# Mutating a nanobody against a DUF5615 domain-containing protein

The starting design is a nanobody that meets its target, a DUF5615 domain-containing protein, with its CDR loops and part of its framework.

Target sequence: MKLFLDAHISARRIASALRKHGHDVRSADEERALDGWTDERLLELATAEGRIMVTFNARDFARIVRTWADTGRSHSGCLIFVGIRHDEFALIIRRLHDTLALRPDPESWLDAVLLVGRSAP

Starting nanobody: QVQLQESGGGLVQPGGSLRLSCAASGDLSRIDAVGWYRQAPGHQRELVAVKVSDDLALYTESVKGRFTISRDNARKMVYLQMNSLKPEDTAVYYCNAQKQRPGGSRYDFDDYWGQGTQVTVSS

Co-folded model of the target and the binder:
């Protein structure tokens, strides 16, 4: 899958692991040129490259995607973590892997907004 | 620190409605988000809905358009209105609150859980 990870997602811990699983990952954490970009500009960039946006920032991205839907703008998918702390690396990797495996068709992600929460055993 | 108590579960027929309530008490400072999770027999606990601000709520795809999360800050209550219930909605429903740690970001929080309330959708 083609992914765009926002800056709060560790490139060293998360992006590297996703690439080992064969995902095409672009990470804002690896790109100083993206420092100071708004969340909306990041979503525009991800969409231009056909990448699913992956973020912890539910408040800002949910507001952006609602506005885009209201104004007829499309995105390539947005995956929002809820109830998972940013330093829970193994859980983040597992939840991403499981979610992407269940929805492997990139076209099914068009304008999709998926919430990924903690699964308790 | 934070205590949550759910109520309002029960047995309902397919197509029916229920309203779940969650009473919050204790130190409610820095509660950043409130939500509902559910756990069906043989399944892991899953997110149902989260309210991240007064005007912004997010739902899992299977409940979108049928369920509504709301919050009454004055009464310290969180609600889940469940309409058009289906047998696959049968689960124990848990209230959740995310409390931001002192000096941390909203990504640096502790979870608090209620004990759960059973919802059964069966004829």
């Amino acid at each position: 899958m083609k992914l765009f990870l926002d800056a709060h997602i560790s490139a060293r811990r998360i992006a590297s692991a996703l690439r080992k699983h064969g995902h095409d990952v672009r990470s804002a954490d690896e790109e100083r040129a993206l420092d100071g970009w708004t969340d909306e500009r990041l979503l525009e960039l991800a969409t231009a490259e056909g990448r699913i946006m992956v973020t912890f920032n539910a408040r800002d991205f949910a507001r952006i995607v609602r506005t885009w839907a209201d104004t007829g703008r499309s995105h390539s998918g947005c995956l929002i973590f809820v109830g998972i702390r940013h330093d829970e690396f193994a859980l983040i990797i597992r939840r991403l892997h499981d979610t992407l495996a269940l929805r492997p068709d990139p076209e099914s992600w068009l304008d999709a907004v998926l919430l990924v929460g903690r699964s308790a055993p | 620190q934070v205590q949550l108590q759910e109520s309002g579960g029960g047995l309902v027929q397919p197509g029916g409605s229920l309203r779940l309530s969650c009473a919050a008490s204790g130190d409610l400072s820095r509660i950043d988000a409130v939500g509902w999770y559910r756990q069906a027999p043989g399944h892991q606990r899953e997110l149902v809905a989260v309210k991240v601000s007064d005007d912004l709520a997010l739902y899992t795809e299977s409940v979108k358009g049928r369920f509504t999360i709301s919050r009454d800050n004055a009464r310290k209550m969180v609600y889940l209105q469940m309409n058009s219930l289906k047998p696959e909605d049968t689960a124990v429903y848990y209230c959740n609150a995310q409390k931001q740690r002192p000096g941390g970001s909203r990504y640096d929080f502790d979870d608090y859980w209620g004990q759960g309330t059973q919802v059964t959708v069966s004829s």

Numbering runs sequentially along each chain and follows no antibody scheme. All structures here are computed, so every effect on binding is a prediction rather than a measurement.

The nanobody's L47, V50 and L58 cover a hydrophobic patch formed by target A62, V82 and L115. Its D32 and D55 form salt bridges with target R59 and R63, respectively, while Y107 and F109 in CDR3 rest on the target's loops. This design is the first running best.

## Trial 1: L58→D

L58→D probably makes a far worse binder, according to the prediction. In CDR2, L58 lies against target A62 and L115, whereas the aspartate variant has no reliable pose. Burying a carboxylate on this nonpolar surface likely strips away its water without supplying a partner.

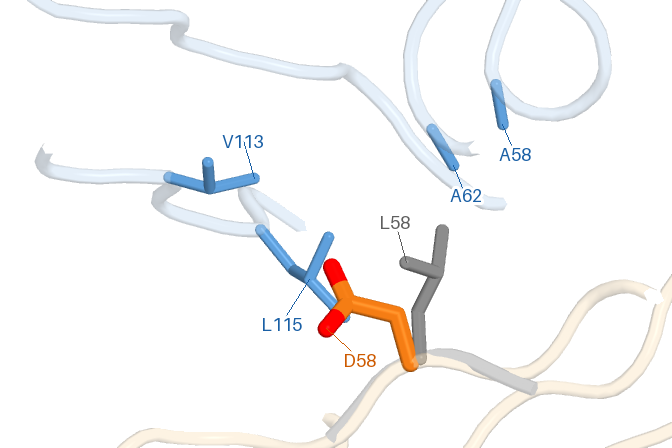
L58→D is overlaid on the earlier pose, with the old side chain gray, the new one orange, and target A58, A62, V113 and L115 blue. Throughout, dashed lines are the polar contacts of just the one model drawn; the text follows the consensus of the predictions, so the two can differ.

## Trial 2: D55→L and R101→A

With D55→L and R101→A, the predicted grip on the target loosens greatly. D55 in CDR2 pairs with target R63 and makes a backbone hydrogen bond to R66, while R101 in CDR3 sits near the like-charged target R85. The variant cannot be placed with confidence. Losing the salt bridge may outweigh any relief from repulsion, but this trial cannot separate the mutations.

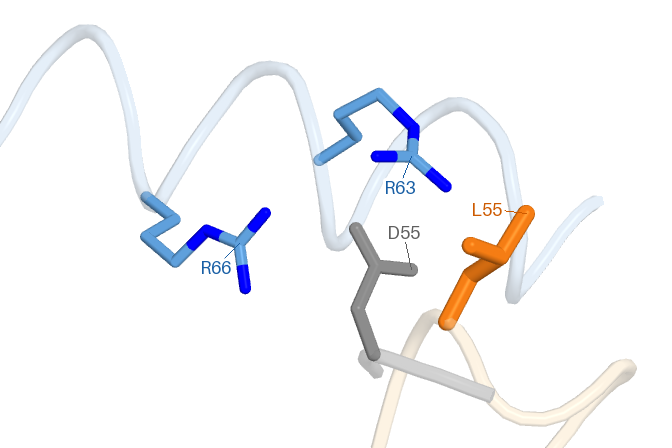
D55→L is overlaid on the earlier pose beside target R63 and R66.

## Trial 3: L58→F

For L58→F, the computed change in binding is a large decrease. Leucine's fit against target A62 and L115 gives way to an uncertain pose. Since phenylalanine is also hydrophobic, this site probably selects for size and shape as well.

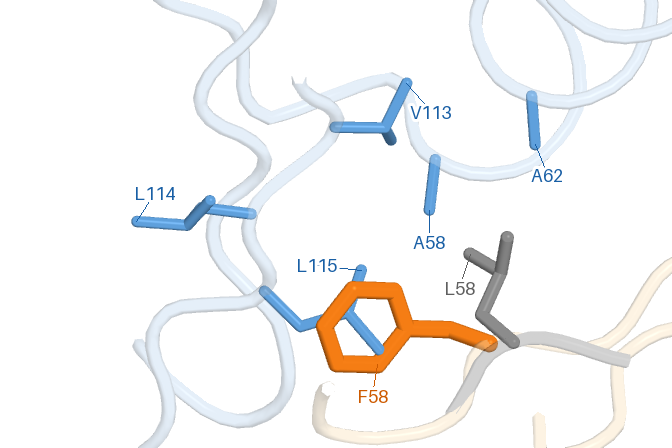
L58→F is overlaid on the earlier pose near target A58, A62 and V113 to L115.

## Trial 4: V52→Q

Predicted binding after V52→Q is sharply reduced. V52 in CDR2 rests against target R59 and makes a backbone hydrogen bond to it, but no dependable arrangement emerges with glutamine. A longer, polar side chain may fit poorly so close to the target's helix.

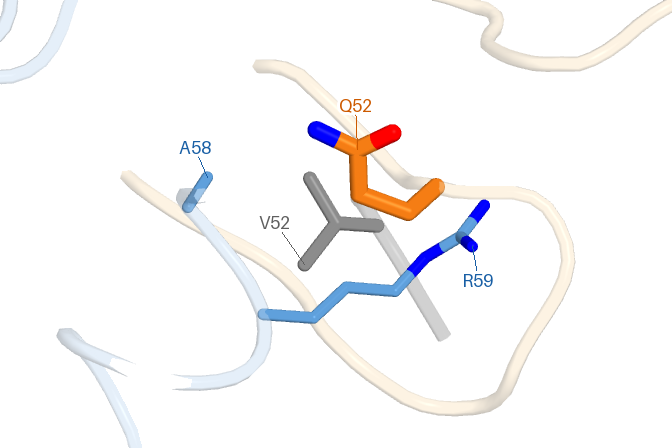
V52→Q is shown with target A58 and R59.

## Trial 5: Y107→V

For Y107→V, the prediction is worse binding. Y107 nestles among target H8, F56, N57 and H86, with a backbone hydrogen bond to H86. The valine variant's placement is unresolved, perhaps because a short, branched side chain can neither span this site nor offer hydrogen bonds in compensation.

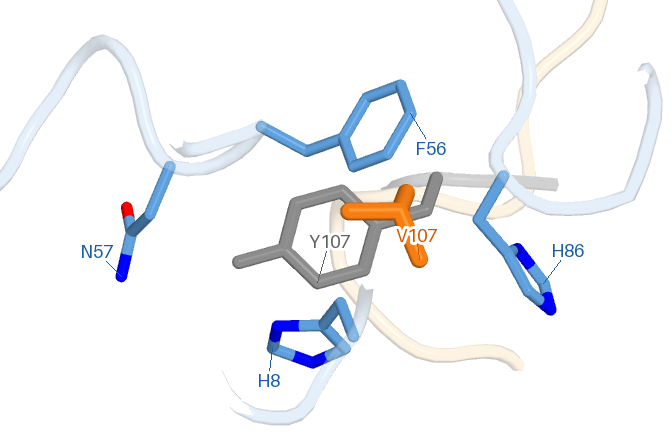
Y107→V is shown among target H8, F56, N57 and H86.

## Trial 6: D55→I

With D55→I in place, the target is expected to be engaged far less well than by the running best. Isoleucine cannot reproduce the salt bridge to target R63, and no convincing pose appears. Because nanobody R101 is untouched this time, replacing D55 is evidently enough to cause a large predicted loss. The starting design remains the running best.

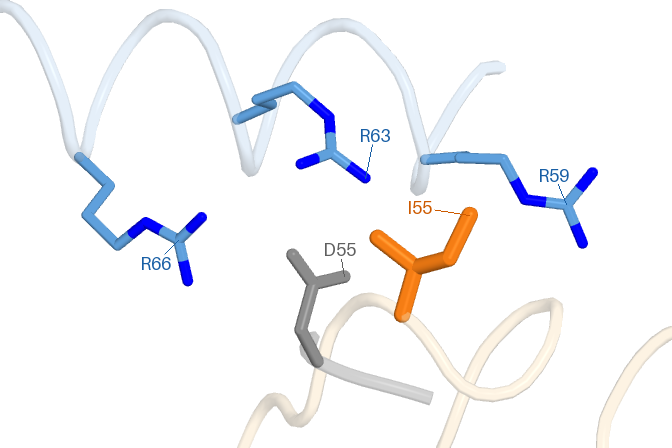
D55→I is overlaid on the earlier pose beside target R59, R63 and R66.

## Trial 7: D32→N and Y107→F

D32→N with Y107→F probably gives a better binder, as modelled, and both are carried forward. In CDR1, N32 gives up the salt bridge and backbone hydrogen bond to target R59. F107 keeps the ring contacts with target H8, F56, N57 and H86 but loses the backbone hydrogen bond.

CDR2 also adjusts: D55 gains a salt bridge to target R66, L56 trades contact with target R59 for R66, and V52 loses its hydrogen bond to R59. This reseating may underlie the gain, though neither mutation can be credited alone.

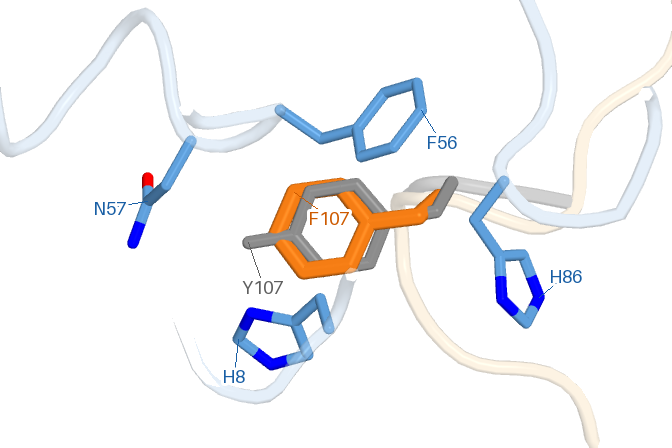
Y107→F is shown among target H8, F56, N57 and H86.

## Trial 8: V52→E and D108→Y

The modelled grip of the V52→E, D108→Y variant loosens markedly. In the running best, V52 touches target R59, and D108 in CDR3 lies near the like-charged target D87. The variant has no trustworthy pose, although both changes look electrostatically reasonable. Glutamate may share glutamine's difficulty at position 52, but the tyrosine could also contribute.

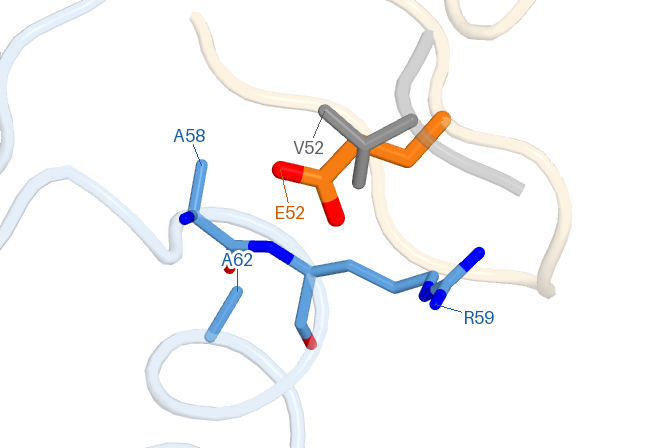
V52→E is overlaid on the earlier pose near target A58, R59 and A62.

## Trial 9: A33→Q

For A33→Q, the predicted change in binding is an increase, and the mutation joins the running best. A33 in CDR1 has no persistent contact, whereas glutamine just brushes target A58 and V82. Nanobody V52 also gains contact with target A58. The longer side chain may fill a gap, although such light contacts are only a partial explanation.

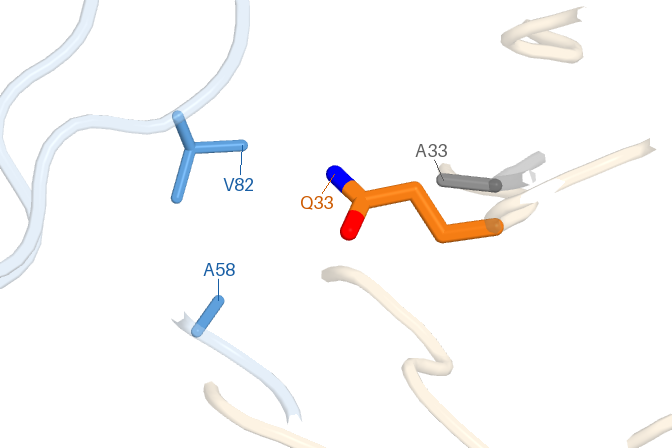
A33→Q is shown with target A58 and V82.

## Trial 10: S53→D and D111→N

Computed binding after S53→D and D111→N is improved, and both are kept. S53 in CDR2 only grazes target R59 and R63, while D53 lies against R59 and forms a salt bridge with R63. In CDR3, N111 turns a faint contact with target G83 into a hydrogen bond to its backbone.

In the framework, Y37 now meets target G117 and R118, and the hydrogen bond from R45 to target S119 becomes backbone to backbone. Either mutation, or both, could be responsible for the gain.

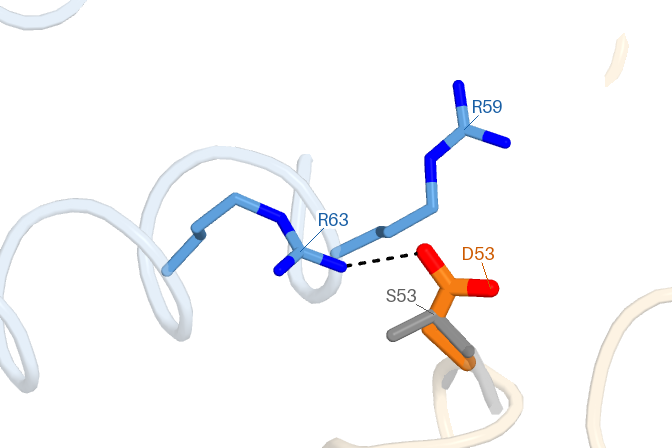
S53→D is shown with target R59 and R63.

## Trial 11: Q98→E and F107→Y

For Q98→E with F107→Y, the prediction is no real difference, so the running best stands. Q98 in CDR3 skims target V82 and G83, whereas E98 hydrogen-bonds to the G83 backbone. Y107 retains target H8, F56 and H86 but loses N57. The effects may each be small, or they may cancel.

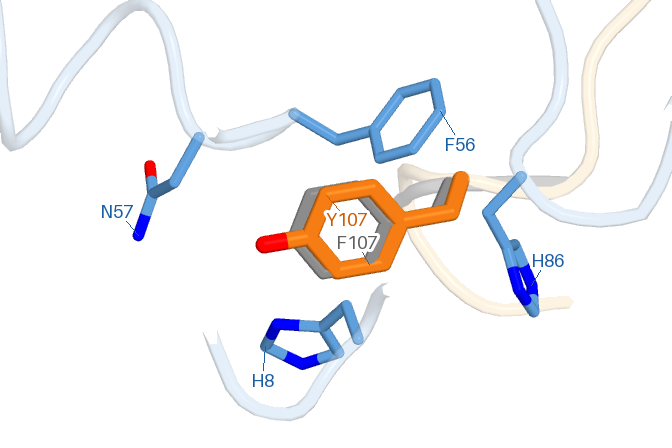
F107→Y is shown among target H8, F56, N57 and H86.

## Trial 12: D53→Q

With D53→Q in place, the target is predicted to be engaged about as well as by the running best, which keeps D53. Glutamine still lies against target R59 but forfeits the salt bridge to R63. That bridge therefore seems dispensable and is unlikely to explain trial 10 by itself.

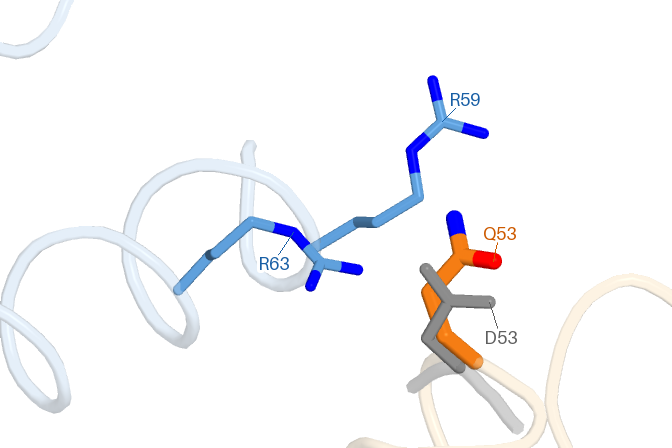
D53→Q is shown with target R59 and R63.

## Trial 13: F107→N

F107→N is probably a neutral change, as computed, and is not adopted. Phenylalanine covers target H8, F56, N57 and H86. Asparagine instead contacts target R85 and H86, hydrogen-bonding to both the backbone and side chain of H86. These polar interactions plausibly make up for the missing ring.

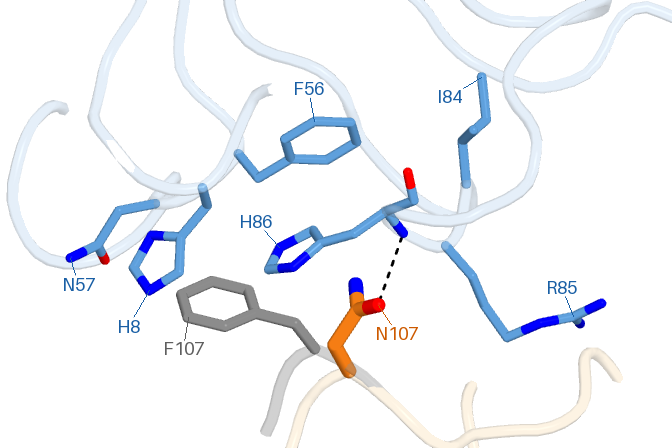
F107→N is shown with target H8, F56, N57 and I84 to H86.

## Trial 14: F109→L

The predicted grip of the F109→L variant neither tightens nor loosens appreciably, so F109 stays. Its ring spans target G83, I84 and R85, and the residue makes a backbone hydrogen bond to R85. Leucine keeps only the G83 contact. Compensation may come from nanobody Y37, which gains a hydrogen bond to the backbone of target R118, and nanobody Q98, which settles against target G83.

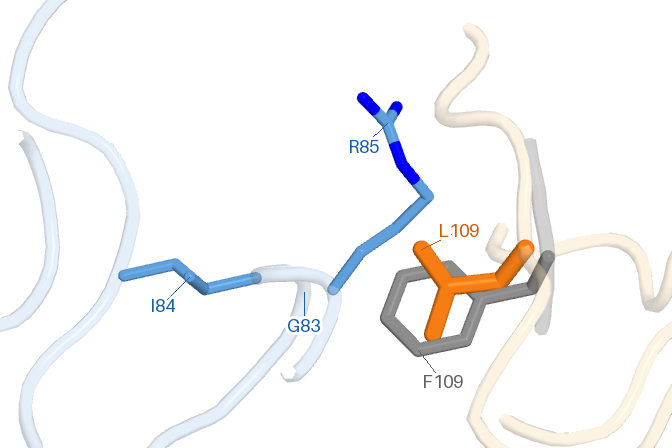
F109→L is shown with target G83, I84 and R85.

## Trial 15: R106→Q and N111→L

For R106→Q with N111→L, the expected change in binding is essentially none, and neither is kept. R106 in CDR3 pairs with target D60 but lies near target R59, so glutamine, which merely brushes target N57, removes both an attraction and a repulsion. L111 exchanges a hydrogen bond for packing against target G83 and R118, while nanobody Y37 and Q44 lose their contacts with target G117 to S119. Gains and losses may balance.

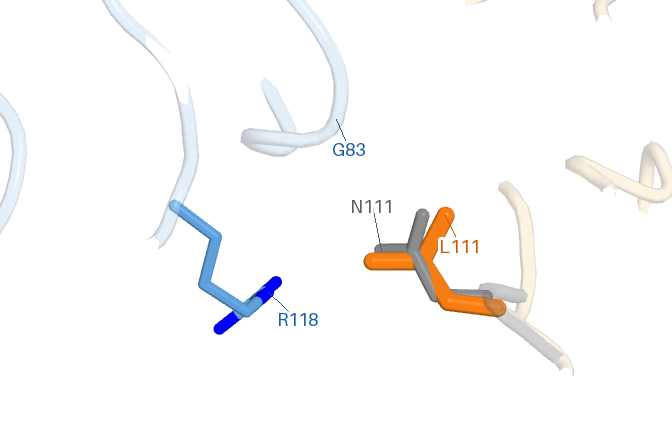
N111→L is shown with target G83 and R118.

## The final design: D32→N, A33→Q, S53→D, Y107→F and D111→N

The overall best is the design from trial 10. Its interface is modelled with confidence, and it is predicted to bind far better than the starting design.

Final nanobody: QVQLQESGGGLVQPGGSLRLSCAASGDLSRINQVGWYRQAPGHQRELVAVKVDDDLALYTESVKGRFTISRDNARKMVYLQMNSLKPEDTAVYYCNAQKQRPGGSRFDFDNYWGQGTQVTVSS

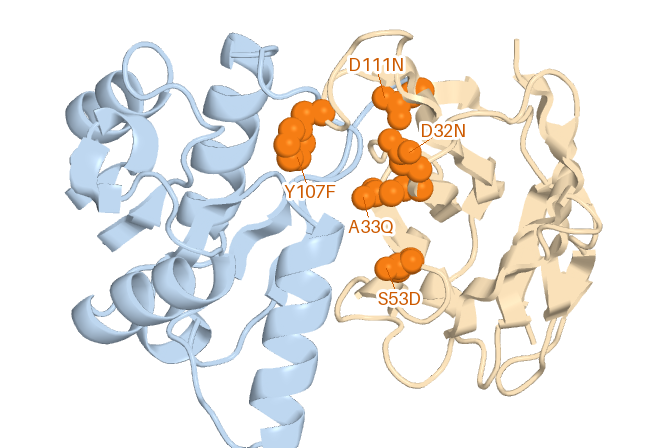
The final complex shows the target in pale blue and the nanobody in pale orange, with side chains that differ from the start as orange spheres.

## What this target wants from a binder

The predictions favor a closely fitted CDR2. Binder position 55 suits an aspartate facing target R63 and R66, position 58 a leucine against target A62 and L115, and position 52 a compact valine beside target R59. Glutamine is preferred to alanine at binder position 33. Binder L47 and V50 cover target V82, and framework Y37, Q44, R45 and W113 meet the target's C-terminal stretch, although these positions are untested.

Elsewhere the predictions allow more freedom. Binder position 53 accepts aspartate or glutamine, 109 accepts phenylalanine or leucine, and 107 accepts an aromatic ring or an asparagine that hydrogen-bonds to target H86. Asparagines at binder positions 32 and 111 accompany predicted gains, but only in paired mutations.

The changes to avoid, on these predictions, are an aliphatic residue at binder position 55, an acid or a bulky ring at 58, a long polar side chain at 52, and valine at 107.